# Mutating a nanobody against a DUF4242 domain-containing protein

The target was a DUF4242 domain-containing protein from Arenimonas sp. SCN 70-307.

Target sequence: MPQYLIEREIPGAGSMSGEQLRDASRHSNDVLAQLGPEIQWVHSYVAGDKIYCVYNAPSEDLIRSHAEKSGFPANRITPVSAVINPATAK

Starting nanobody sequence: EVQLVESGGGLVQAGGSLRLSCAASGRISRDYDIGWFRQAPGKERTFVARISLKSGSTYYADSVKGRFTISRDNAKNTVYLQMNSLKPEDTAIYYCAASRIPISEKFYKYWGQGTQVTVSS

A model of the two together, with the target as the first chain:
Amino acid sequence: MPQYLIEREIPGAGSMSGEQLRDASRHSNDVLAQLGPEIQWVHSYVAGDKIYCVYNAPSEDLIRSHAEKSGFPANRITPVSAVINPATAK
Amino acid sequence: EVQLVESGGGLVQAGGSLRLSCAASGRISRDYDIGWFRQAPGKERTFVARISLKSGSTYYADSVKGRFTISRDNAKNTVYLQMNSLKPEDTAIYYCAASRIPISEKFYKYWGQGTQVTVSS
Repeated sequence: MPQYLIEREIPGAGSMSGEQLRDASRHSNDVLAQLGPEIQWVHSYVAGDKIYCVYNAPSEDLIRSHAEKSGFPANRITPVSAVINPATAK
Repeated sequence: EVQLVESGGGLVQAGGSLRLSCAASGRISRDYDIGWFRQAPGKERTFVARISLKSGSTYYADSVKGRFTISRDNAKNTVYLQMNSLKPEDTAIYYCAASRIPISEKFYKYWGQGTQVTVSS
């Protein structure tokens, strides 16, 4: 299944409290439940003024549908070509 | 039930200062952030600043950093936007709004009616 990196421009994202991030996560999960099992949220990094999300989906269209229904911005959506880590050197 | 009312707008010369107030009627949870947005004529509404009612943490749009200060007075249930070194491009209707999830404008549940700020050169 294709994987996507979504950059979301959210002023002050890195200053959001744990409770605010939990509430945002629950909202995203509610939208994902409405869209069905073909879109899967893997994880996100919250840093500075952005949230960087990693999703599995059959196409960019479903990523955009999630953004529209949730109200989360999706400023840039990029297909992931590879994931590398220290074990990749083996 | 929460209502937000902005005040303190007006006409000011460039380089001048204004302080906007956002008074909340009713009870608003400390889990909310209060934000200021502005809309110039013919343009989309944009983020200006926000403050957490729980922690007091603040964040500012790059265009206003160092010039604007958001603060709160919990006793008066009021949030202030101190606007210094005003420029003509700051001319807009300023709105205060409240959100528990300050991700984007769509998450702001309560909105004031707006107050006009006009900065003349």

None of these binders was made or tested, so every structure and binding outcome here is a prediction.

## Trial 1: D31->N + Y59->W

Computationally, the binder carrying D31->N + Y59->W bound comparably to the starting design. In the binder's CDR1, D31 had sat near another negative charge, target E19, whereas the neutral N31 hydrogen-bonded to that glutamate and packed against it. In CDR2, W59 lay against target P11 and G12 just as the tyrosine had. Relieving a charge repulsion looked sensible, but the pair brought no net gain, and the starting design remained the current lead.

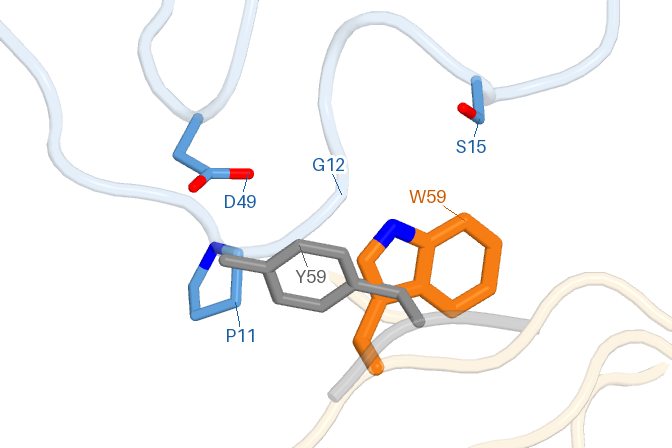
Y59->W, with the old side chain in gray, the new one in orange, and target P11, G12, S15 and D49 in blue. Throughout, dashed lines are the polar contacts of just the one model drawn; the text follows the consensus of the predictions, so the two can differ.

## Trial 2: R50->H + Y59->M

The model suggested that R50->H + Y59->M left affinity far lower than before. Both CDR2 residues had engaged one target loop, R50 by hydrogen-bonding to the backbone of target P11 and Y59 by covering P11 and G12. The variant could not be placed reliably on the target. Histidine's shorter reach or the loss of the flat tyrosine ring might have mattered, but the trial could not separate them.

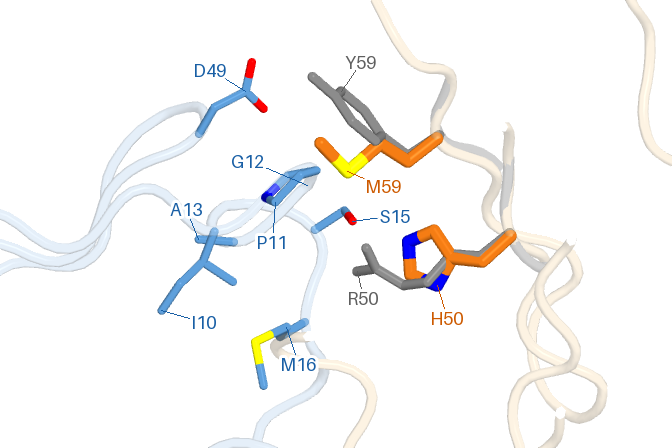
R50->H + Y59->M laid onto the earlier design's pose, with target residues including P11, G12, S15 and M16.

## Trial 3: D31->N

Per the model, binding after D31->N alone moved neither up nor down appreciably. The asparagine again replaced the like-charge pairing with a hydrogen bond to target E19, and it also made a backbone hydrogen bond with target Q20. Tidier local chemistry was not enough to displace the current lead.

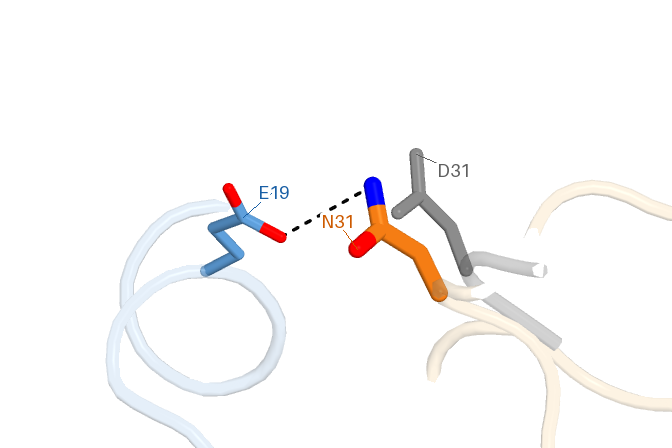
D31->N beside target E19.

## Trial 4: D33->F

Versus the current lead, D33->F was predicted to bind far worse. This CDR1 aspartate had hydrogen-bonded to Q20 on a target helix, and the mutant had no dependable binding pose. Phenylalanine cannot make that bond and needs much more room, so lost polarity, crowding or both were plausible causes.

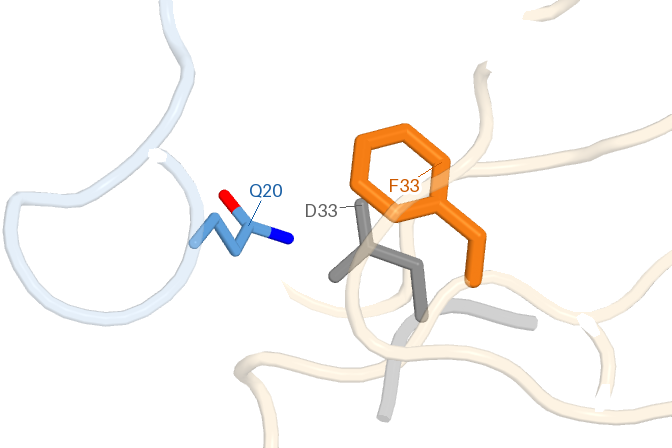
D33->F beside target Q20.

## Trial 5: I103->L + S104->G

Computationally, the binder carrying I103->L + S104->G compared unfavorably with the current lead. In CDR3, L103 touched the same hydrophobic cluster as the isoleucine: target I10, M16 and F72. G104 lost the serine's hydrogen bond to the backbone of target G71, although binder K106 now leaned on that residue. The missing bond, a floppier loop or leucine's different branching could each have contributed.

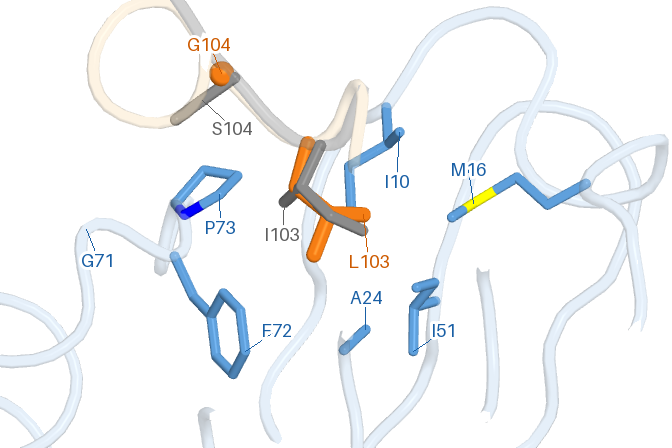
I103->L + S104->G with target residues including I10, M16, G71 and F72.

## Trial 6: R50->Y

The model suggested that R50->Y left affinity about where it was. Tyrosine kept the hydrogen bond to the backbone of target P11 and also packed against the proline. Elsewhere, binder K106 gained a hydrogen bond to the backbone of target E68 and contact with target G71, while binder D33 lost its bond to target Q20. The gains and the loss may have canceled out, and the current lead stood.

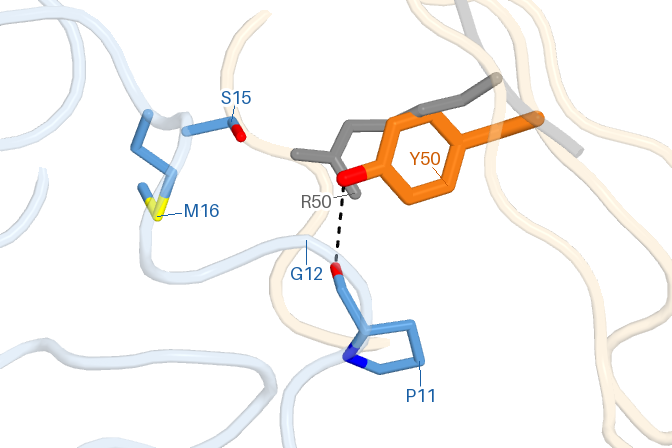
R50->Y with target P11, G12, S15 and M16.

## Trial 7: R50->S

Per the model, binding after R50->S stayed roughly level with the current lead. The short serine made no lasting contact with the target, while binder P102 picked up packing against target M16. The mutation was not kept, but it suggested that the arginine's hydrogen bond to target P11 was dispensable. Losing that bond was therefore unlikely to explain trial 2 by itself.

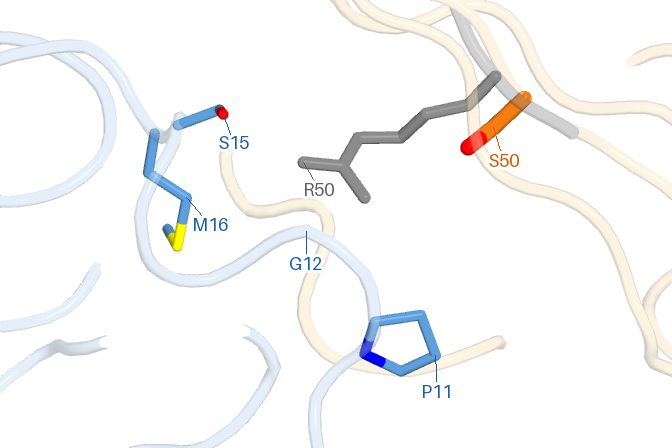
R50->S with target P11, G12, S15 and M16.

## Trial 8: D33->S + E105->N

Versus the current lead, D33->S + E105->N was expected to bind worse. Binder D33 had bonded to target Q20, whereas E105 in CDR3 had no regular partner on the target. The new pose was too uncertain to interpret. Serine might have been a poor stand-in for the aspartate, though an indirect effect of N105 on its loop could not be excluded.

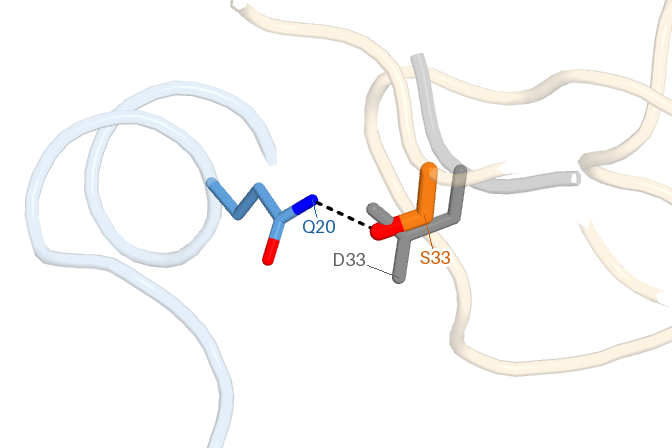
D33->S beside target Q20.

## Trial 9: Y59->I + P102->I

Computationally, the binder carrying Y59->I + P102->I bound much less favorably than the current lead. Y59 had rested on target P11 and G12, and P102 on target Q20, but no trustworthy arrangement emerged for the two isoleucines. Proline restricts the backbone, so replacing it may have loosened CDR3. Removing the aromatic face from CDR2 was another possible cause.

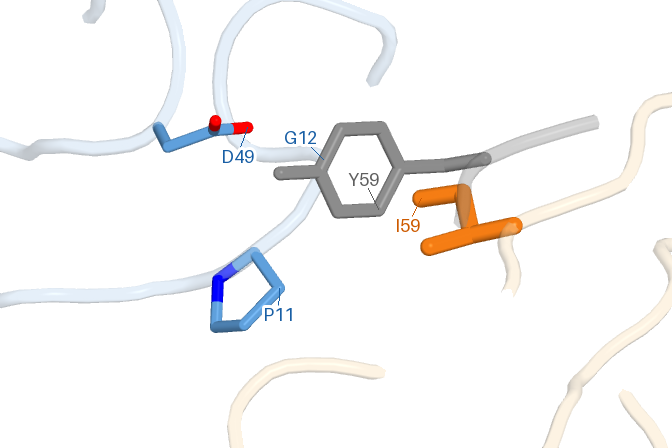
Y59->I with target P11, G12 and D49.

## Trial 10: D33->G + Y59->M

The model suggested that D33->G + Y59->M lowered affinity sharply. The pair removed both the carboxylate that bonded to target Q20 and the ring that covered target P11 and G12, and the variant's contacts could not be assigned with confidence. Both binder positions had figured in earlier losses, so neither could take the blame alone.

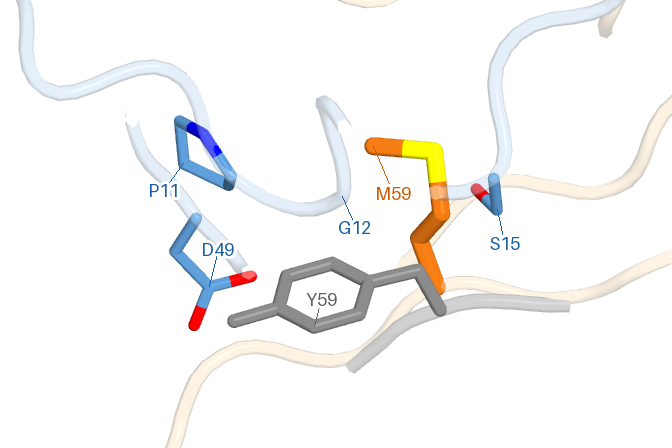
Y59->M laid onto the earlier design's pose, with target P11, G12, S15 and D49.

## Trial 11: D31->N + S99->T

Per the model, binding after D31->N + S99->T moved upward, and this variant became the current lead. N31 traded the repulsion with target E19 for a hydrogen bond and packing, and made a backbone hydrogen bond with target Q20. Binder position 99 in CDR3 had no persistent target contact before or after, but nearby P102 gained packing against target M16.

Since D31->N alone had changed little, the threonine appeared to make the difference, by itself or together with N31. Its branched side chain may have steadied CDR3, though the contacts did not establish that.

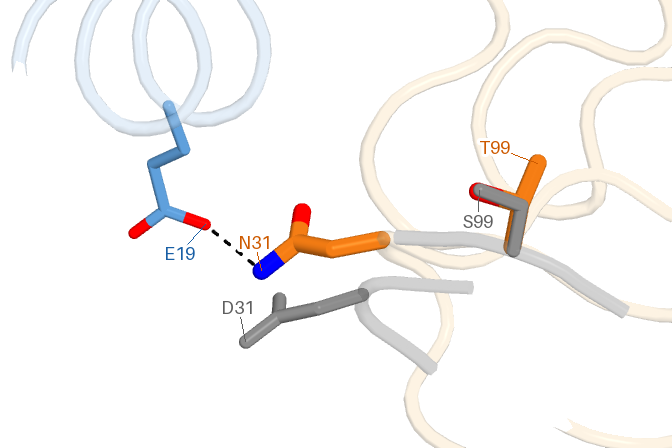
D31->N + S99->T with target E19.

## Trial 12: I103->F + F107->Y

Versus the current lead, I103->F + F107->Y was predicted to bind far worse. F103 kept target I10, M16 and F72 and also reached A24 and I51. Y107 kept target H27, G71 and F72, and added packing on S70 and hydrogen bonds to H27 and the S70 backbone. Binder N31 gained a bond to target S17, but binder P102 came away from target Q20.

The added contacts did not explain the drop. Extra bulk may have shifted CDR3, or the new hydroxyl may have been costly to bury.

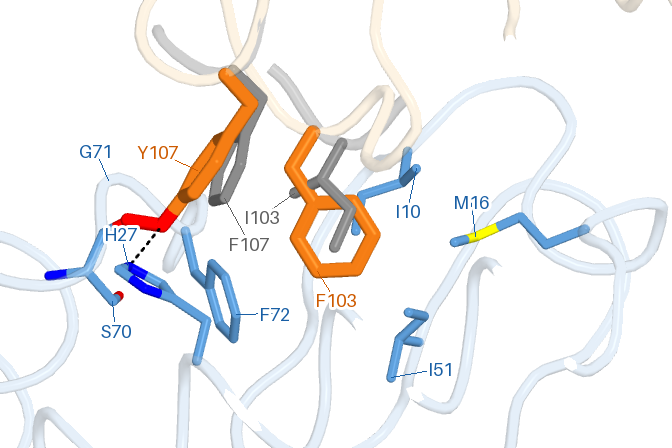
I103->F + F107->Y with target residues including I10, M16, H27, S70 and F72.

## Trial 13: R100->F + I103->F

Computationally, the binder carrying R100->F + I103->F compared very unfavorably with the current lead. R100 had formed a salt bridge with target D23, and I103 had nestled among target I10, M16 and F72. The variant had no well-defined pose. Phenylalanine could not have preserved the salt bridge, but I103->F had also been part of the previous large loss, so the cost of removing the arginine remained unknown.

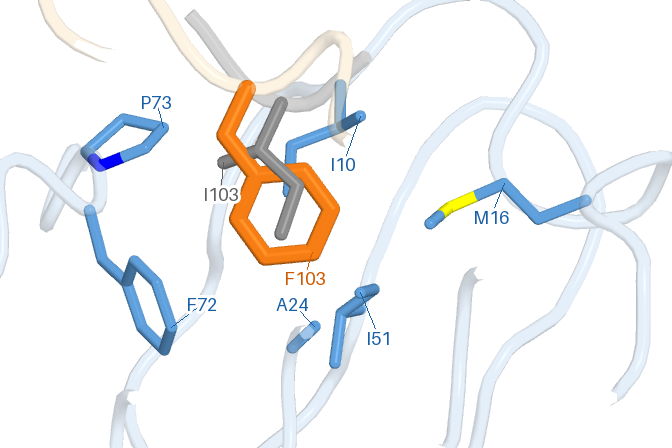
I103->F with target I10, M16, A24, I51, F72 and P73.

## Trial 14: Y59->W

The model suggested that Y59->W left affinity essentially unchanged. In the current lead, Y59 packed against target P11, G12 and S15 and hydrogen-bonded to S15. Tryptophan kept the packing without the bond, its broader ring perhaps making up the difference. The current lead stayed as it was.

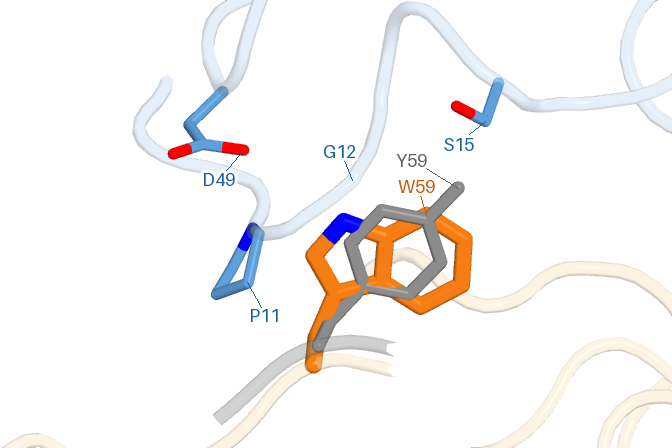
Y59->W with target P11, G12, S15 and D49.

## Trial 15: Y59->W + S104->R

Per the model, binding after Y59->W + S104->R rose relative to the current lead, and both mutations were carried forward. W59 behaved as it had in trial 14. R104 kept the serine's hydrogen bond to the backbone of target G71 and added packing against target P73, while binder R100 ended up near the like-charged target R22.

Because Y59->W alone had been neutral, the gain pointed to S104->R, at least alongside W59. Arginine's long side chain probably supplied a packing surface that serine lacked.

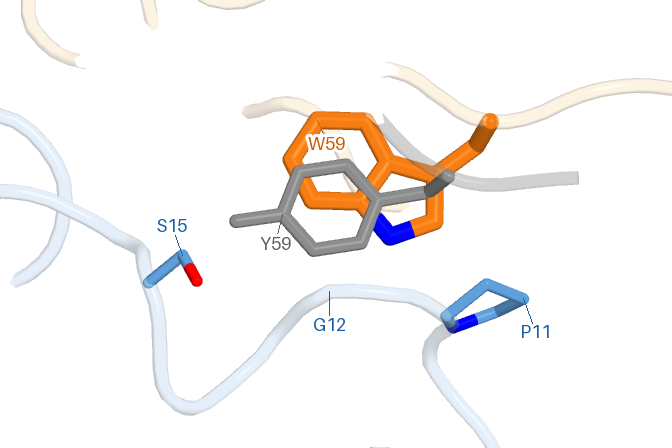
Y59->W with target P11, G12 and S15.

## Trial 16: S29->D

Versus the current lead, S29->D was predicted to bind better, and it was kept. Neither serine nor aspartate at this CDR1 position touched the target consistently, but the unfavorable approach of binder R100 to target R22 disappeared. The added negative charge may have redirected R100 or improved the local charge balance, so any benefit was probably indirect.

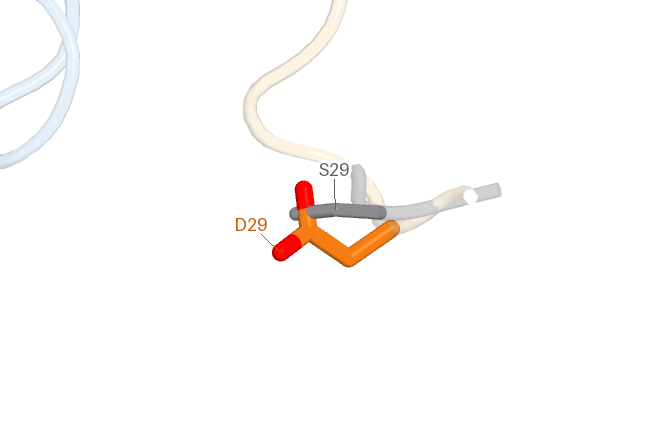
S29->D, with no target residue close enough to be drawn.

## Trial 17: R50->F + S57->P

Computationally, the binder carrying R50->F + S57->P bound far less favorably than the current lead. R50 had bonded to the backbone of target P11, while binder S57 had no stable target contact. No reliable complex emerged for the variant. Position 50 had earlier accepted tyrosine and serine, which made distortion of CDR2 by proline a reasonable suspect, but neither mutation was tried alone.

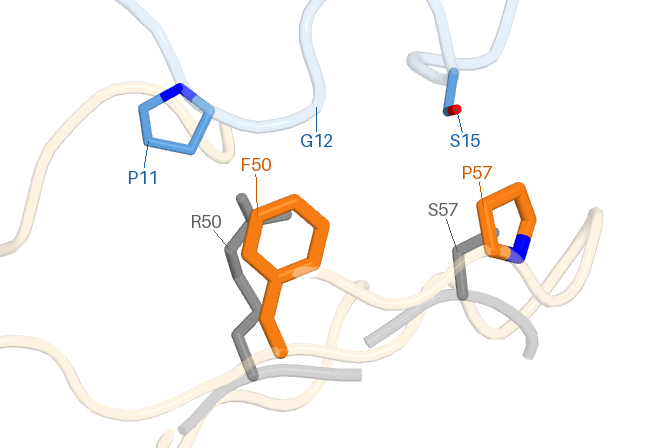
R50->F + S57->P with target P11, G12 and S15.

## Trial 18: I103->W

The model suggested that I103->W left affinity far below that of the current lead. Like phenylalanine in trial 12, tryptophan reached target A24 and I51 in addition to I10, M16 and F72. Meanwhile binder P102 lost target M16 and Q20, and binder W59 lost target S15. This single mutation tied the loss to position 103, where an oversized ring probably pushed neighboring parts of the binder out of place.

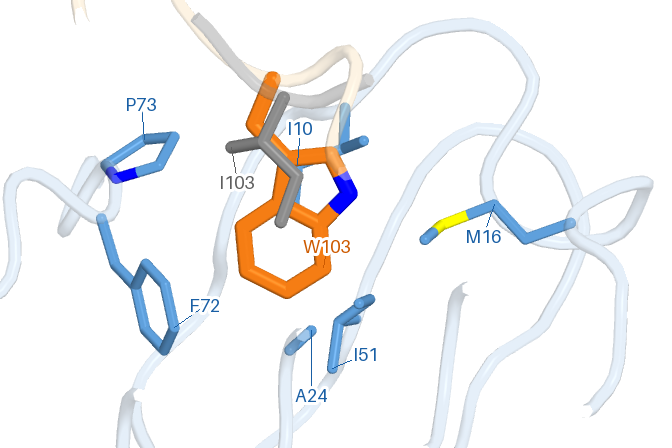
I103->W with target I10, M16, A24, I51, F72 and P73.

## The final design: S29->D + D31->N + Y59->W + S99->T + S104->R

The best design overall came from trial 16. It was predicted to bind far better than the starting nanobody, and its interface was modelled with confidence.

Final sequence: EVQLVESGGGLVQAGGSLRLSCAASGRIDRNYDIGWFRQAPGKERTFVARISLKSGSTWYADSVKGRFTISRDNAKNTVYLQMNSLKPEDTAIYYCAATRIPIREKFYKYWGQGTQVTVSS

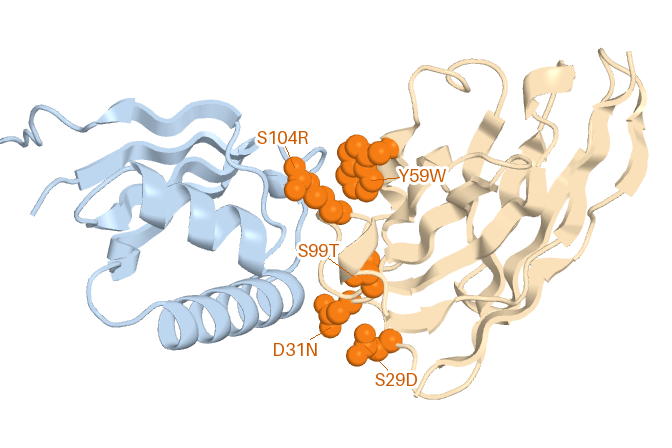
The whole final complex, with the target in pale blue, the binder in pale orange and the side chains that differ from the start as orange spheres.

## What this target wanted from a binder

The predictions favored a hydrophobic CDR3 of closely matched size. Binder I103 sat against target I10, M16 and F72, supported by I101 on target D23 and A24, P102 on target M16 and Q20, and F107 on target H27, G71 and F72. Two binder arginines completed this patch: R100 formed salt bridges with target E19 and D23, and R104 bonded to the backbone of target G71 while packing against P73.

Around that core, the favored binder had a polar CDR1, with D33 bonding to target Q20 and a neutral N31 beside target S17, E19 and Q20. Either tyrosine or tryptophan served at binder position 59, over target P11 and G12, and position 50 accepted arginine, tyrosine or serine. Binder D29 and T99, the latter tried only with N31, appeared to help without direct contact.

The predictions argued most clearly against large aromatics at binder positions 103 and 33. Variants that removed R100, P102 or the ring at 59, or introduced G104, Y107 or P57, also fared poorly, although each carried a second mutation. Extra contacts were a poor guide to predicted affinity when they came at the expense of the packing around binder P102.